Interviewer: The target is a bacterial RNA-binding protein: MQSGIRQQDAPLLQVWELWEKAVGEIIAENARPAAFKGKILLVHVNSSPWLHQLSFLKKDILARINRELGQDLVEEIKFKIGSI

The starting antibody Fv, numbered sequentially along each chain: VH: EVQLVESGPALVKPTQTLTLTCSFSGFSLGDSVTSDSWIRQPPGKALEWLALILDDDGDEYITYSSSLKTRLTISKDTSKSQVVLTMTNMDPVDTATYYCARATSSGSSSPGAADLWGRGTLVTVSS VL: QPVLTQPPSASGTPGQRVTISCSGSSSNIGGSDASWYQQVPGTAPKLLIYGDDKRPSGVPDRFSGSKSATSASLAISGLQSEDEADYYCAAPDFILSDPSVFGGGTKLTVL

Backbone model:
């Protein structure tokens, strides 16, 4: 392990800080975390084709964001069309 | 392994509503996200995508072809393993082979990259 | 007219390498993954390439895909008579909001 893990829950701001590193710049321009309730991360997406594409990448995105968080804090991602 | 079969009328009169059913058999292990599409191909012409229904653990998202959306309705009945397309106001230019297709998150990286196709059903629109 | 542009035909002899181009724009191929389908006449399309360059299980490695800027390319090496088919490229389009737009197709003839 090259970085420590905080003992706190991962708040939305912490996910926001890690988002682009986890998903890359192109996805980050078209999708943004909007809420984190319990272990469900809500992500707003700016168009229907992006929603469909990212839904197919959901397992990979979930694994990447939890890796950046240093623990399995996100159990589910939900995508919805909304403002970024 | 999953198989898809299209069913519906072979002949439709102009102005009638076409209803096509895609029946799925078999199971796809480990897939929590699937995308089911209808695609048509007029005789001797290119493929044209019509509609898509994405199923993400019971959350459904629907997209229609931008040029045909006022004529199309897609629905999914998981209890019957069926996806249904309805297309209103049929015209002779709508004569085509209609395919259903599925993309799975384990089989491709995109809902538009369908790895499973039905054999297709020819629909002729003529008076 | 198709959103993605392909040559209407291509040809080659057995054993040769053939490429088929697919020209798009920043709203489709330039911004997302391209896929390729093979359609033998009278049959349903079969996915050959997804994710620009990935092959589904069962597709021979003599089929390869690539992308540069807003164009995708399908290459078939070691051409065989059974490769005679129609080939379609596809991609999502983020301006049209269509999850899949297709090229017009390329009829490959094996001489």
């Amino acid at each position: 392990m090259q970085s420590g893990i905080r003992q706190q829950d991962a708040p939305l701001l912490q996910v926001w800080e890690l988002w682009e590193k986890a998903v890359g710049e192109i996805i980050a321009e078209n999708a943004r975390p909007a809420a984190f309730k319990g272990k469900i991360l809500l992500v707003h997406v700016n168009s229907s084709p992006w929603l469909h594409q990212l839904s197919f990448l959901k397992k990979d995105i979930l694994a990447r964001i939890n890796r950046e968080l240093g623990q399995d804090l996100v159990e589910e991602i939900k995508f919805k069309i909304g403002s970024i | 392994e999953v198989q898809l079969v299209e069913s519906g009328p072979a002949l439709v009169k102009p102005t009638q509503t076409l209803t096509l059913t895609c029946s799925f058999s078999g199971f796809s292990l480990g897939d929590s996200v699937t995308s089911d599409s209808w695609i048509r191909q007029p005789p001797g012409k290119a493929l044209e995508w019509l509609a898509l229904i994405l199923d993400d653990d019971g959350d459904e998202y629907i997209t229609y072809s931008s040029s045909l959306k006022t004529r199309l309705t897609i629905s999914k009945d998981t209890s019957k393993s069926q996806v249904v397309l309805t297309m209103t106001n049929m015209d002779p230019v709508d004569t085509a082979t209609y395919y259903c297709a599925r993309a799975t998150s384990s089989g491709s990286s995109s809902p538009g990259a369908a790895d499973l196709w039905g054999r297709g059903t020819l629909v002729t629109v003529s008076s | 007219q198709p959103v993605l542009t392909q040559p209407p035909s291509a040809s080659g002899t057995p054993g040769q390498r053939v490429t088929i181009s697919c020209s798009g724009s920043s709203s489709n191929i330039g911004g997302s993954d391209a896929s390729w389908y093979q359609q033998v006449p009278g049959t349903a399309p079969k996915l050959l390439i997804y994710g620009d360059d990935k092959r589904p299980s069962g597709v021979p490695d003599r089929f390869s895909g690539s992308k540069s800027a807003t164009s995708a390319s399908l290459a078939i090496s070691g051409l065989q008579s059974e490769d005679e088919a129609d080939y379609y490229c596809a991609a999502p389009d983020f301006i049209l909001s269509d999850p899949s737009v297709f090229g017009g197709g390329t009829k490959l003839t094996v001489l």

Everything said here about structures and binding comes from computed predictions, not measurements.

The first design has heavy D59->R and Y61->F. D59 forms a salt bridge with target K78, while Y61 lies against target L51 and hydrogen-bonds to the F79 backbone. What is the predicted verdict: a help, a hindrance, or neither?

Designer: A hindrance, so the parent stays. F61 keeps the L51 contact but lacks the hydroxyl for the hydrogen bond. R59 bonds to that backbone instead, but the salt bridge is gone. A positive charge near K78 may be unwelcome.

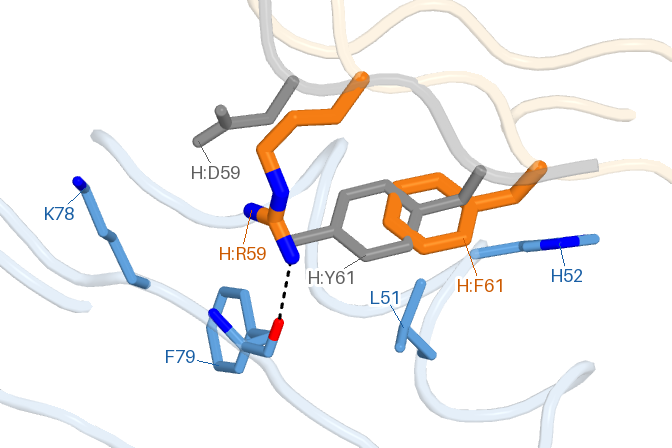
Heavy Y61->F and D59->R beside target L51, K78 and F79, with old side chains gray, new ones orange and target residues blue. Here and below, any dashes link polar atoms that lie close in one sampled model; the text goes by what most predictions agree on, which may be fewer bonds.

Interviewer: Heavy S35 touches target F56, and heavy P111 meets H52, Q53 and F56. Do S35->M and P111->I improve predicted binding?

Designer: No, it is far worse, and both are dropped. No reliable pose emerges. Methionine could crowd F56, or losing proline could loosen CDR-H3.

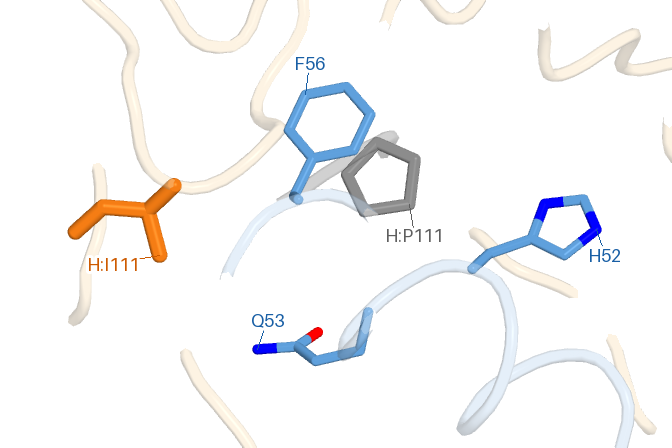
Heavy P111->I, overlaid on the parent's pose, with target H52, Q53 and F56.

Interviewer: Heavy T34 grazes target F56, and heavy L54 rests on H52, S55 and F56. State whether T34->S with L54->M is predicted to be favourable.

Designer: It looks neutral, so the parent remains. S34 still grazes F56. M54 holds H52 and S55 but loses F56, and heavy L52 slips off H52. Flexible methionine seems an adequate substitute.

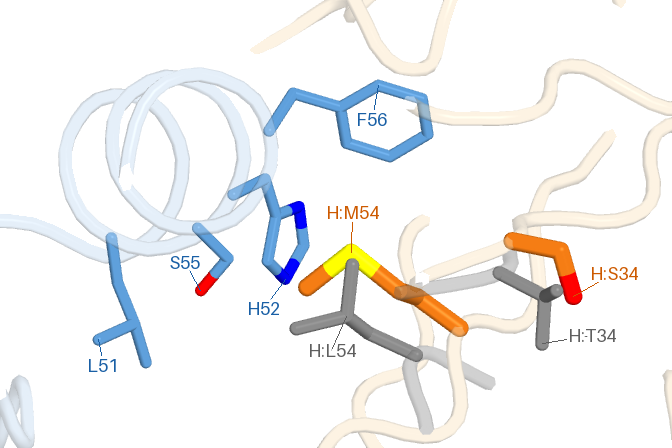
Heavy L54->M and T34->S near target L51, H52, S55 and F56.

Interviewer: Next come heavy S35->A, Y61->S and S109->I. S35 touches target F56, Y61 engages L51 and F79, and S109 brushes Q53, F56 and L57. Help or hindrance in the model?

Designer: Neither, really, and none is kept. A35 still meets F56. S61 gives up the tyrosine's contacts but hydrogen-bonds to target H52, and the I109 backbone bonds to Q53. The new bonds may offset the losses.

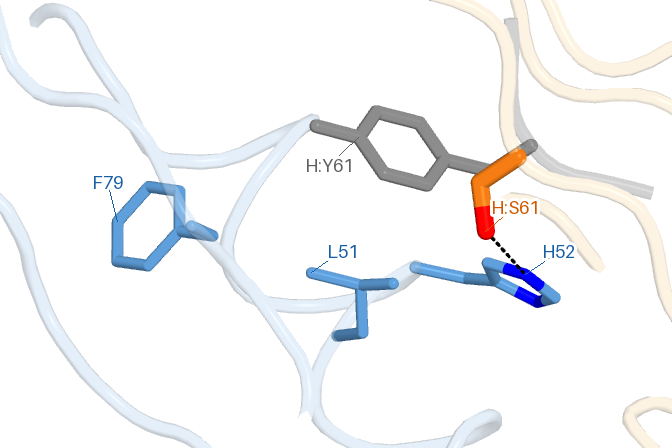
Heavy Y61->S with target L51, H52 and F79.

Interviewer: Would heavy S35->T, next to target F56, and heavy D59->V, at the K78 salt bridge, raise predicted binding?

Designer: No, it stays about the same, as does the parent. T35 keeps F56, V59 has no lasting contact, and light P99 gains target H52. The salt bridge appears dispensable here.

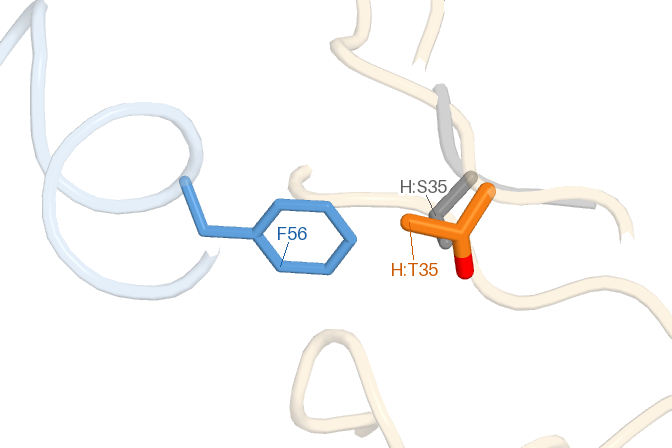
Heavy S35->T beside target F56.

Interviewer: Heavy V33 sits against target S55 and F56, and heavy S109 skims Q53, F56 and L57. Are V33->F and S109->G favourable in the prediction?

Designer: Unfavourable, and neither goes forward. F33 reaches the same residues as valine, G109 only skims F56, and heavy T63 gains target S48. The contacts don't explain the decline.

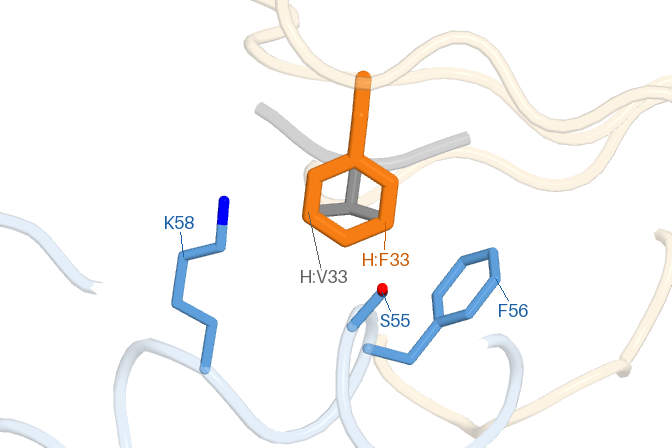
Heavy V33->F with target S55, F56 and K58.

Interviewer: What is your predicted verdict on heavy S105->I with light S97->E? The serines contact target F56 and P49, respectively.

Designer: A help, and this becomes the parent. I105 only grazes F56, while E97 stays on P49. Target H52 gains heavy S35 and loses heavy P111. These small shifts give no clear reason, and neither replacement can take the credit alone.

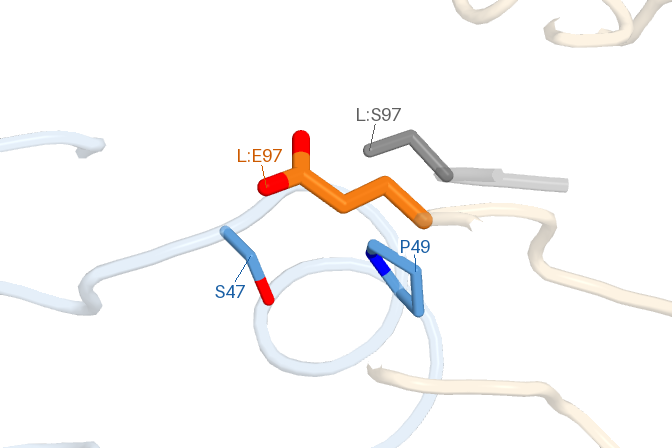
Light S97->E near target S47 and P49.

Interviewer: Heavy L54 now contacts target L51, H52, S55 and F56, while heavy G112 brushes H52 and F56. Do L54->I and G112->S improve modelled binding?

Designer: No, it is much worse, with no dependable pose, so the parent stands. Isoleucine branches nearer the backbone and may fit badly, or CDR-H3 may need glycine's freedom.

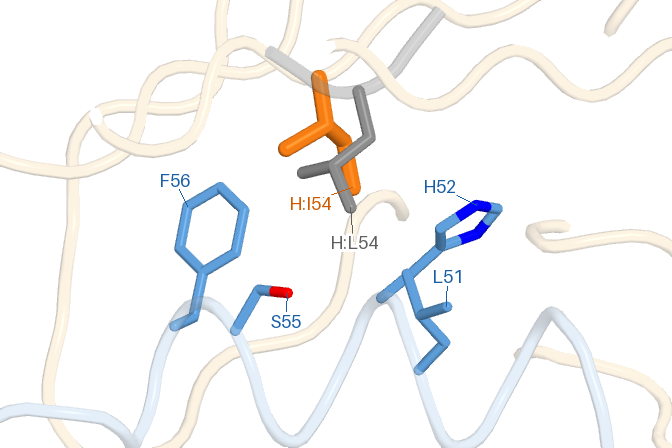
Heavy L54->I with target L51, H52, S55 and F56.

Interviewer: Heavy S108 lies against target D60, and light D33 has no stable contact. State the predicted effect of heavy S108->K with light D33->F.

Designer: Favourable, and both enter the parent. K108 makes a backbone hydrogen bond to D60, and F33 lightly touches target Q53. Lysine may suit its acidic neighbour, though no salt bridge appears, and removing the aspartate could also contribute.

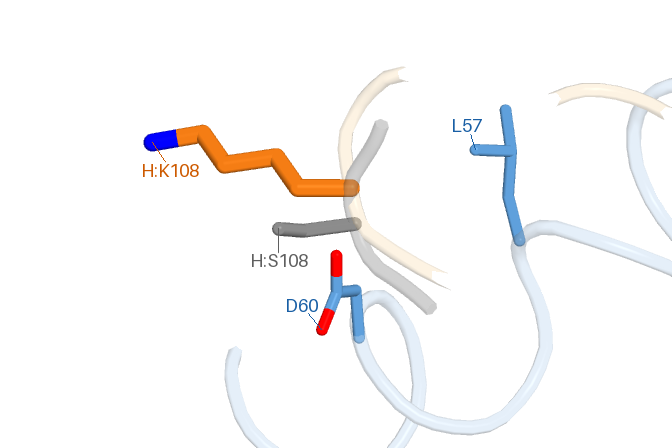
Heavy S108->K beside target L57 and D60.

Interviewer: Consider heavy A113->L with light F94->L and P99->V. A113 has no regular contact, F94 covers target P49 and W50, and P99 meets H52. Predicted help or hindrance?

Designer: A large hindrance, so all are discarded. The three positions keep their contact patterns, and heavy P111 gains target F56 while light F33 gains W50. But heavy S35 loses H52, heavy L54 loses L51, and light E97 loses S47, a contact it has in the parent. Leucine may cover P49 and W50 less well than an aromatic ring, or L113 may displace its loop.

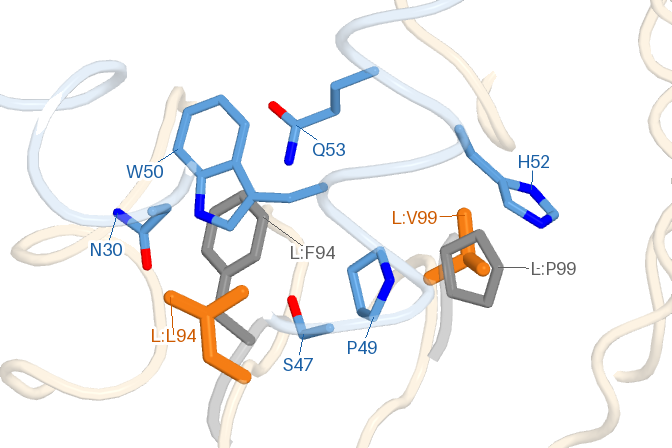
Light F94->L and P99->V near target P49, W50 and H52.

Interviewer: Does heavy L54->I with I105->A bind better in the model? L54 spans target L51, H52, S55 and F56, and I105 grazes F56.

Designer: No, far worse, and the parent is unchanged. A105 settles against F56, but I54 loses S55 and F56, and heavy G107 loses its backbone bond to F56. Both designs containing I54 fare badly, which suggests that its shape is the problem.

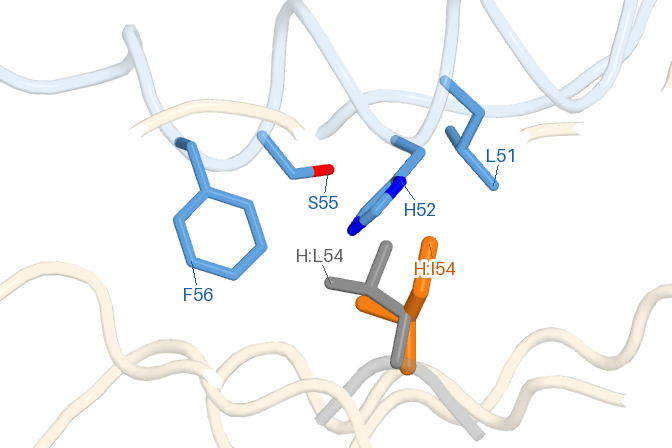
Heavy L54->I among target L51, H52, S55 and F56.

Interviewer: Heavy G107 makes that backbone-to-backbone hydrogen bond with target F56, and heavy S110 skims F56 and L57. Is G107->L with S110->T predicted to be favourable?

Designer: Strongly unfavourable, so it is set aside. L107 has no persistent contact, and T110 skims only L57. Heavy L54, light E97 and light P99 lose target L51, S47 and H52, respectively. The two changes together may reshape CDR-H3 and shift the binder.

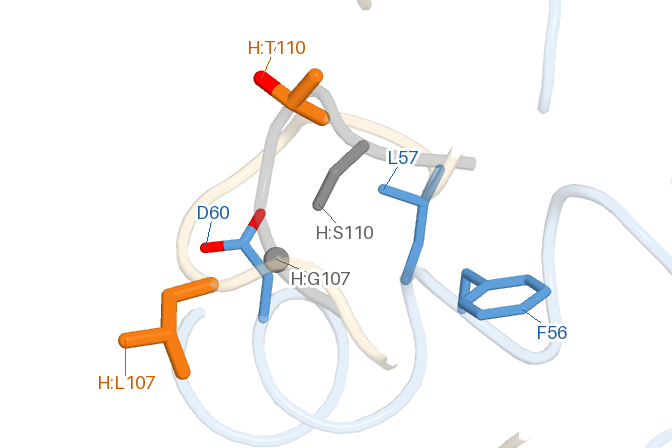
Heavy S110->T and G107->L with target F56, L57 and D60.

Interviewer: Heavy L52 rests on target H52, and heavy S106 on F56. What verdict do the predictions give L52->N with S106->M?

Designer: A hindrance, and the parent carries on. N52 hardly reaches H52, M106 makes no lasting contact, and light E97 loses target S47. Polar asparagine probably covers the histidine ring less well than leucine.

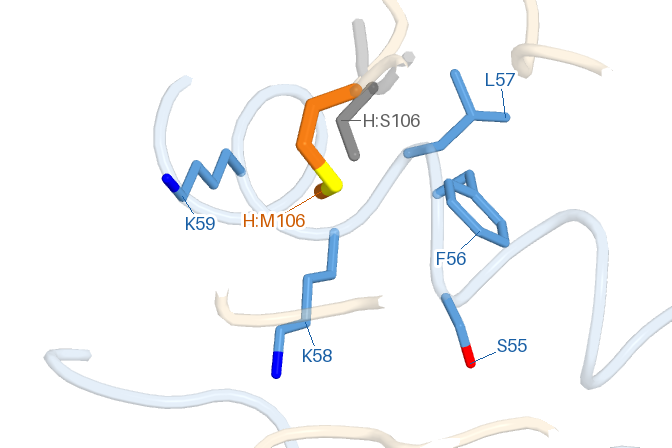
Heavy S106->M near target S55, F56, L57, K58 and K59.

Interviewer: Heavy A103 sits against target F56, and light D98 brushes P49. Do heavy A103->I and light D98->G strengthen predicted binding?

Designer: No, it falls sharply, and neither is retained. Both keep their partners, but the pose shifts. New contacts form with target R64, L57 and W50, while heavy L54 loses L51 and heavy G107 loses its F56 bond. Isoleucine may be too bulky beside F56, though the glycine could also matter.

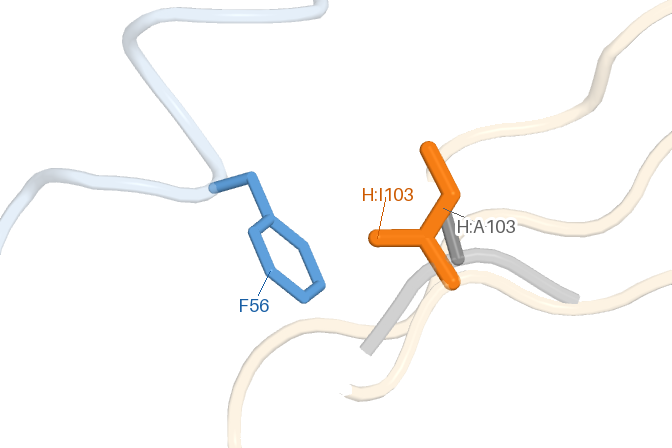
Heavy A103->I beside target F56, with the old binder overlaid on the new pose.

Interviewer: State the expected effect of heavy G107->Y, at the backbone bond to target F56, with light F33->W, where the ring grazes Q53.

Designer: Unfavourable, so the parent holds. W33 reaches target I27, W50 and L57, and light P92 gains Q53. However, Y107 has no stable contact, heavy L54 loses L51, and light E97 loses S47. The larger rings may gain contact at the expense of the existing fit.

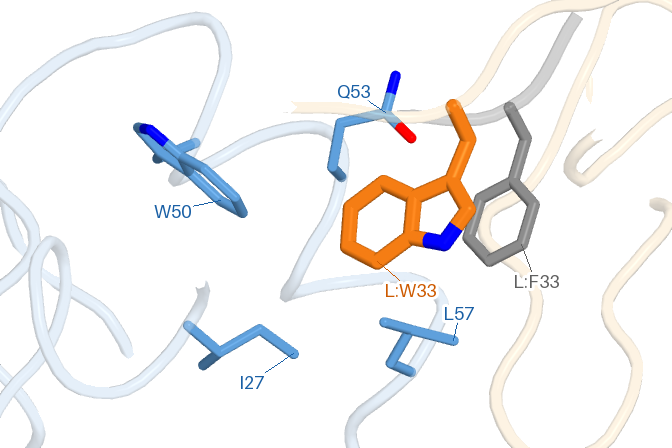
Light F33->W with target I27, W50, Q53 and L57.

Interviewer: Now heavy I105->A and G107->L with light P99->V. I105 grazes target F56, G107 bonds to its backbone, and P99 meets H52. Help, hindrance or neither, as predicted?

Designer: A help, and all three join the parent. A105 still grazes F56, V99 keeps H52, and L107 has no settled contact. Heavy S35 loses its packing against H52, but heavy S109 gains a hydrogen bond to target D60, which may compensate for the lost F56 bond. Each replacement appears earlier in a much poorer design, so its companions seem to matter.

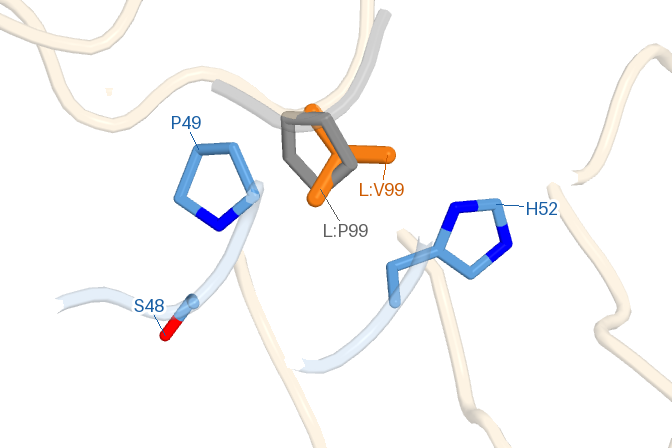
Light P99->V near target S48, P49 and H52.

Interviewer: Heavy L52 lies on target H52, and light P92 skims P49 and Q53. Do heavy L52->V and light P92->E improve computed binding?

Designer: No, it is far worse, with no trustworthy pose, and both are left behind. Valine may be too short for H52, or glutamate may bring a poorly accommodated charge into the interface.

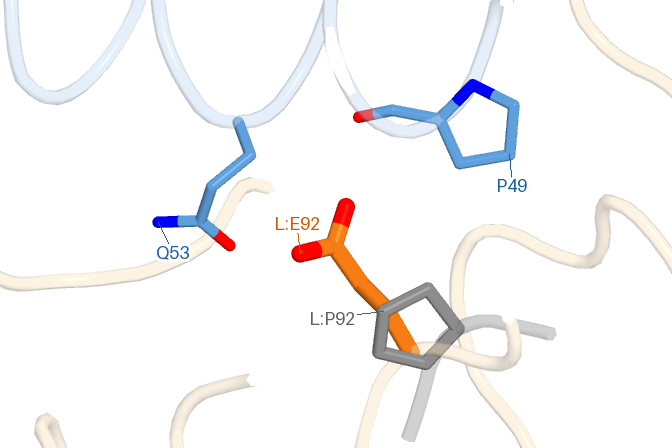
Light P92->E beside target P49 and Q53.

Interviewer: Take heavy L52->F, D57->Y and Y61->F. L52 touches target H52, D57 sits near the similarly charged E76, and Y61 engages L51 and F79. Favourable or unfavourable in the model?

Designer: Very unfavourable, so the parent stays. F52 keeps H52, and Y57 removes the like-charge pairing but finds no partner. F61 keeps L51 without the F79 hydrogen bond, and heavy S109 loses target D60. Those lost bonds may contribute, though no single replacement is isolated.

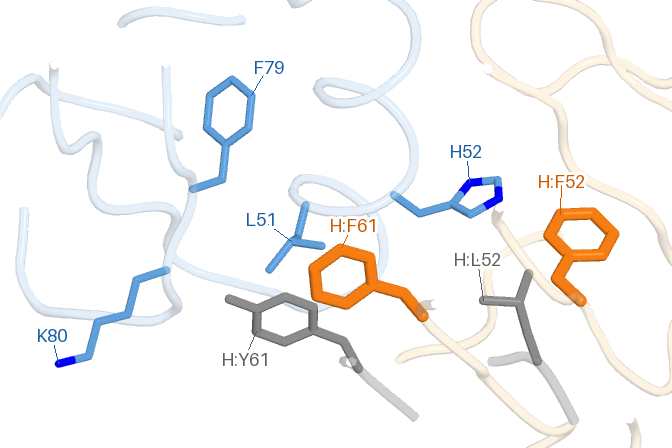
Heavy Y61->F and L52->F with target L51, H52, F79 and K80.

Interviewer: Which design is best overall?

Designer: The current parent, predicted to bind far better than the start, with a confidently modelled interface. It carries heavy S105->A, G107->L and S108->K, plus light D33->F, S97->E and P99->V: VH: EVQLVESGPALVKPTQTLTLTCSFSGFSLGDSVTSDSWIRQPPGKALEWLALILDDDGDEYITYSSSLKTRLTISKDTSKSQVVLTMTNMDPVDTATYYCARATASLKSSPGAADLWGRGTLVTVSS VL: QPVLTQPPSASGTPGQRVTISCSGSSSNIGGSFASWYQQVPGTAPKLLIYGDDKRPSGVPDRFSGSKSATSASLAISGLQSEDEADYYCAAPDFILEDVSVFGGGTKLTVL

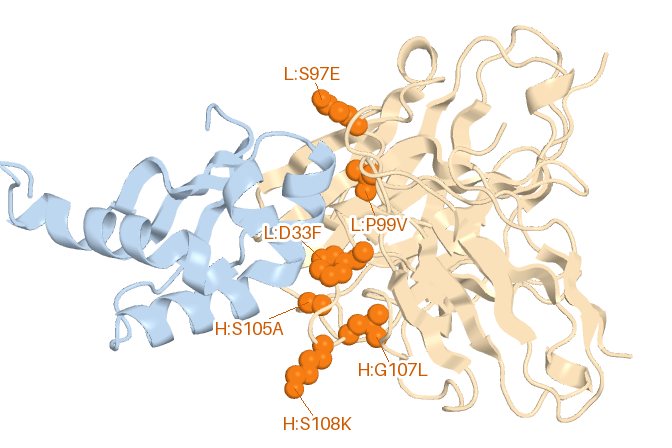
The final complex, with the target pale blue, the binder pale orange and side chains that differ from the start as orange spheres.

Interviewer: What does this target want from a binder?

Designer: The predictions favour close coverage of the target helix bearing P49, W50, L51, H52, S55 and F56. Around F56, they favour compact side chains: heavy V33, A103 and a small residue at heavy 35. Heavy L52, L54 and light V99 give H52 nonpolar neighbours, while aromatic light F94 covers P49 and W50.

Polar contacts surround this core. Heavy Y61 bonds to the target F79 backbone, heavy S109 bonds to D60, and heavy D56 and D59 pair with K58 and K78, although the K78 bridge seems optional.

The predictions argue most consistently against isoleucine at heavy 54, phenylalanine at heavy 61 and replacing heavy L52, and they caution against extra bulk beside target F56. Because replacements always come in combinations, these preferences are inferences, and a residue that fares poorly in one design can suit another.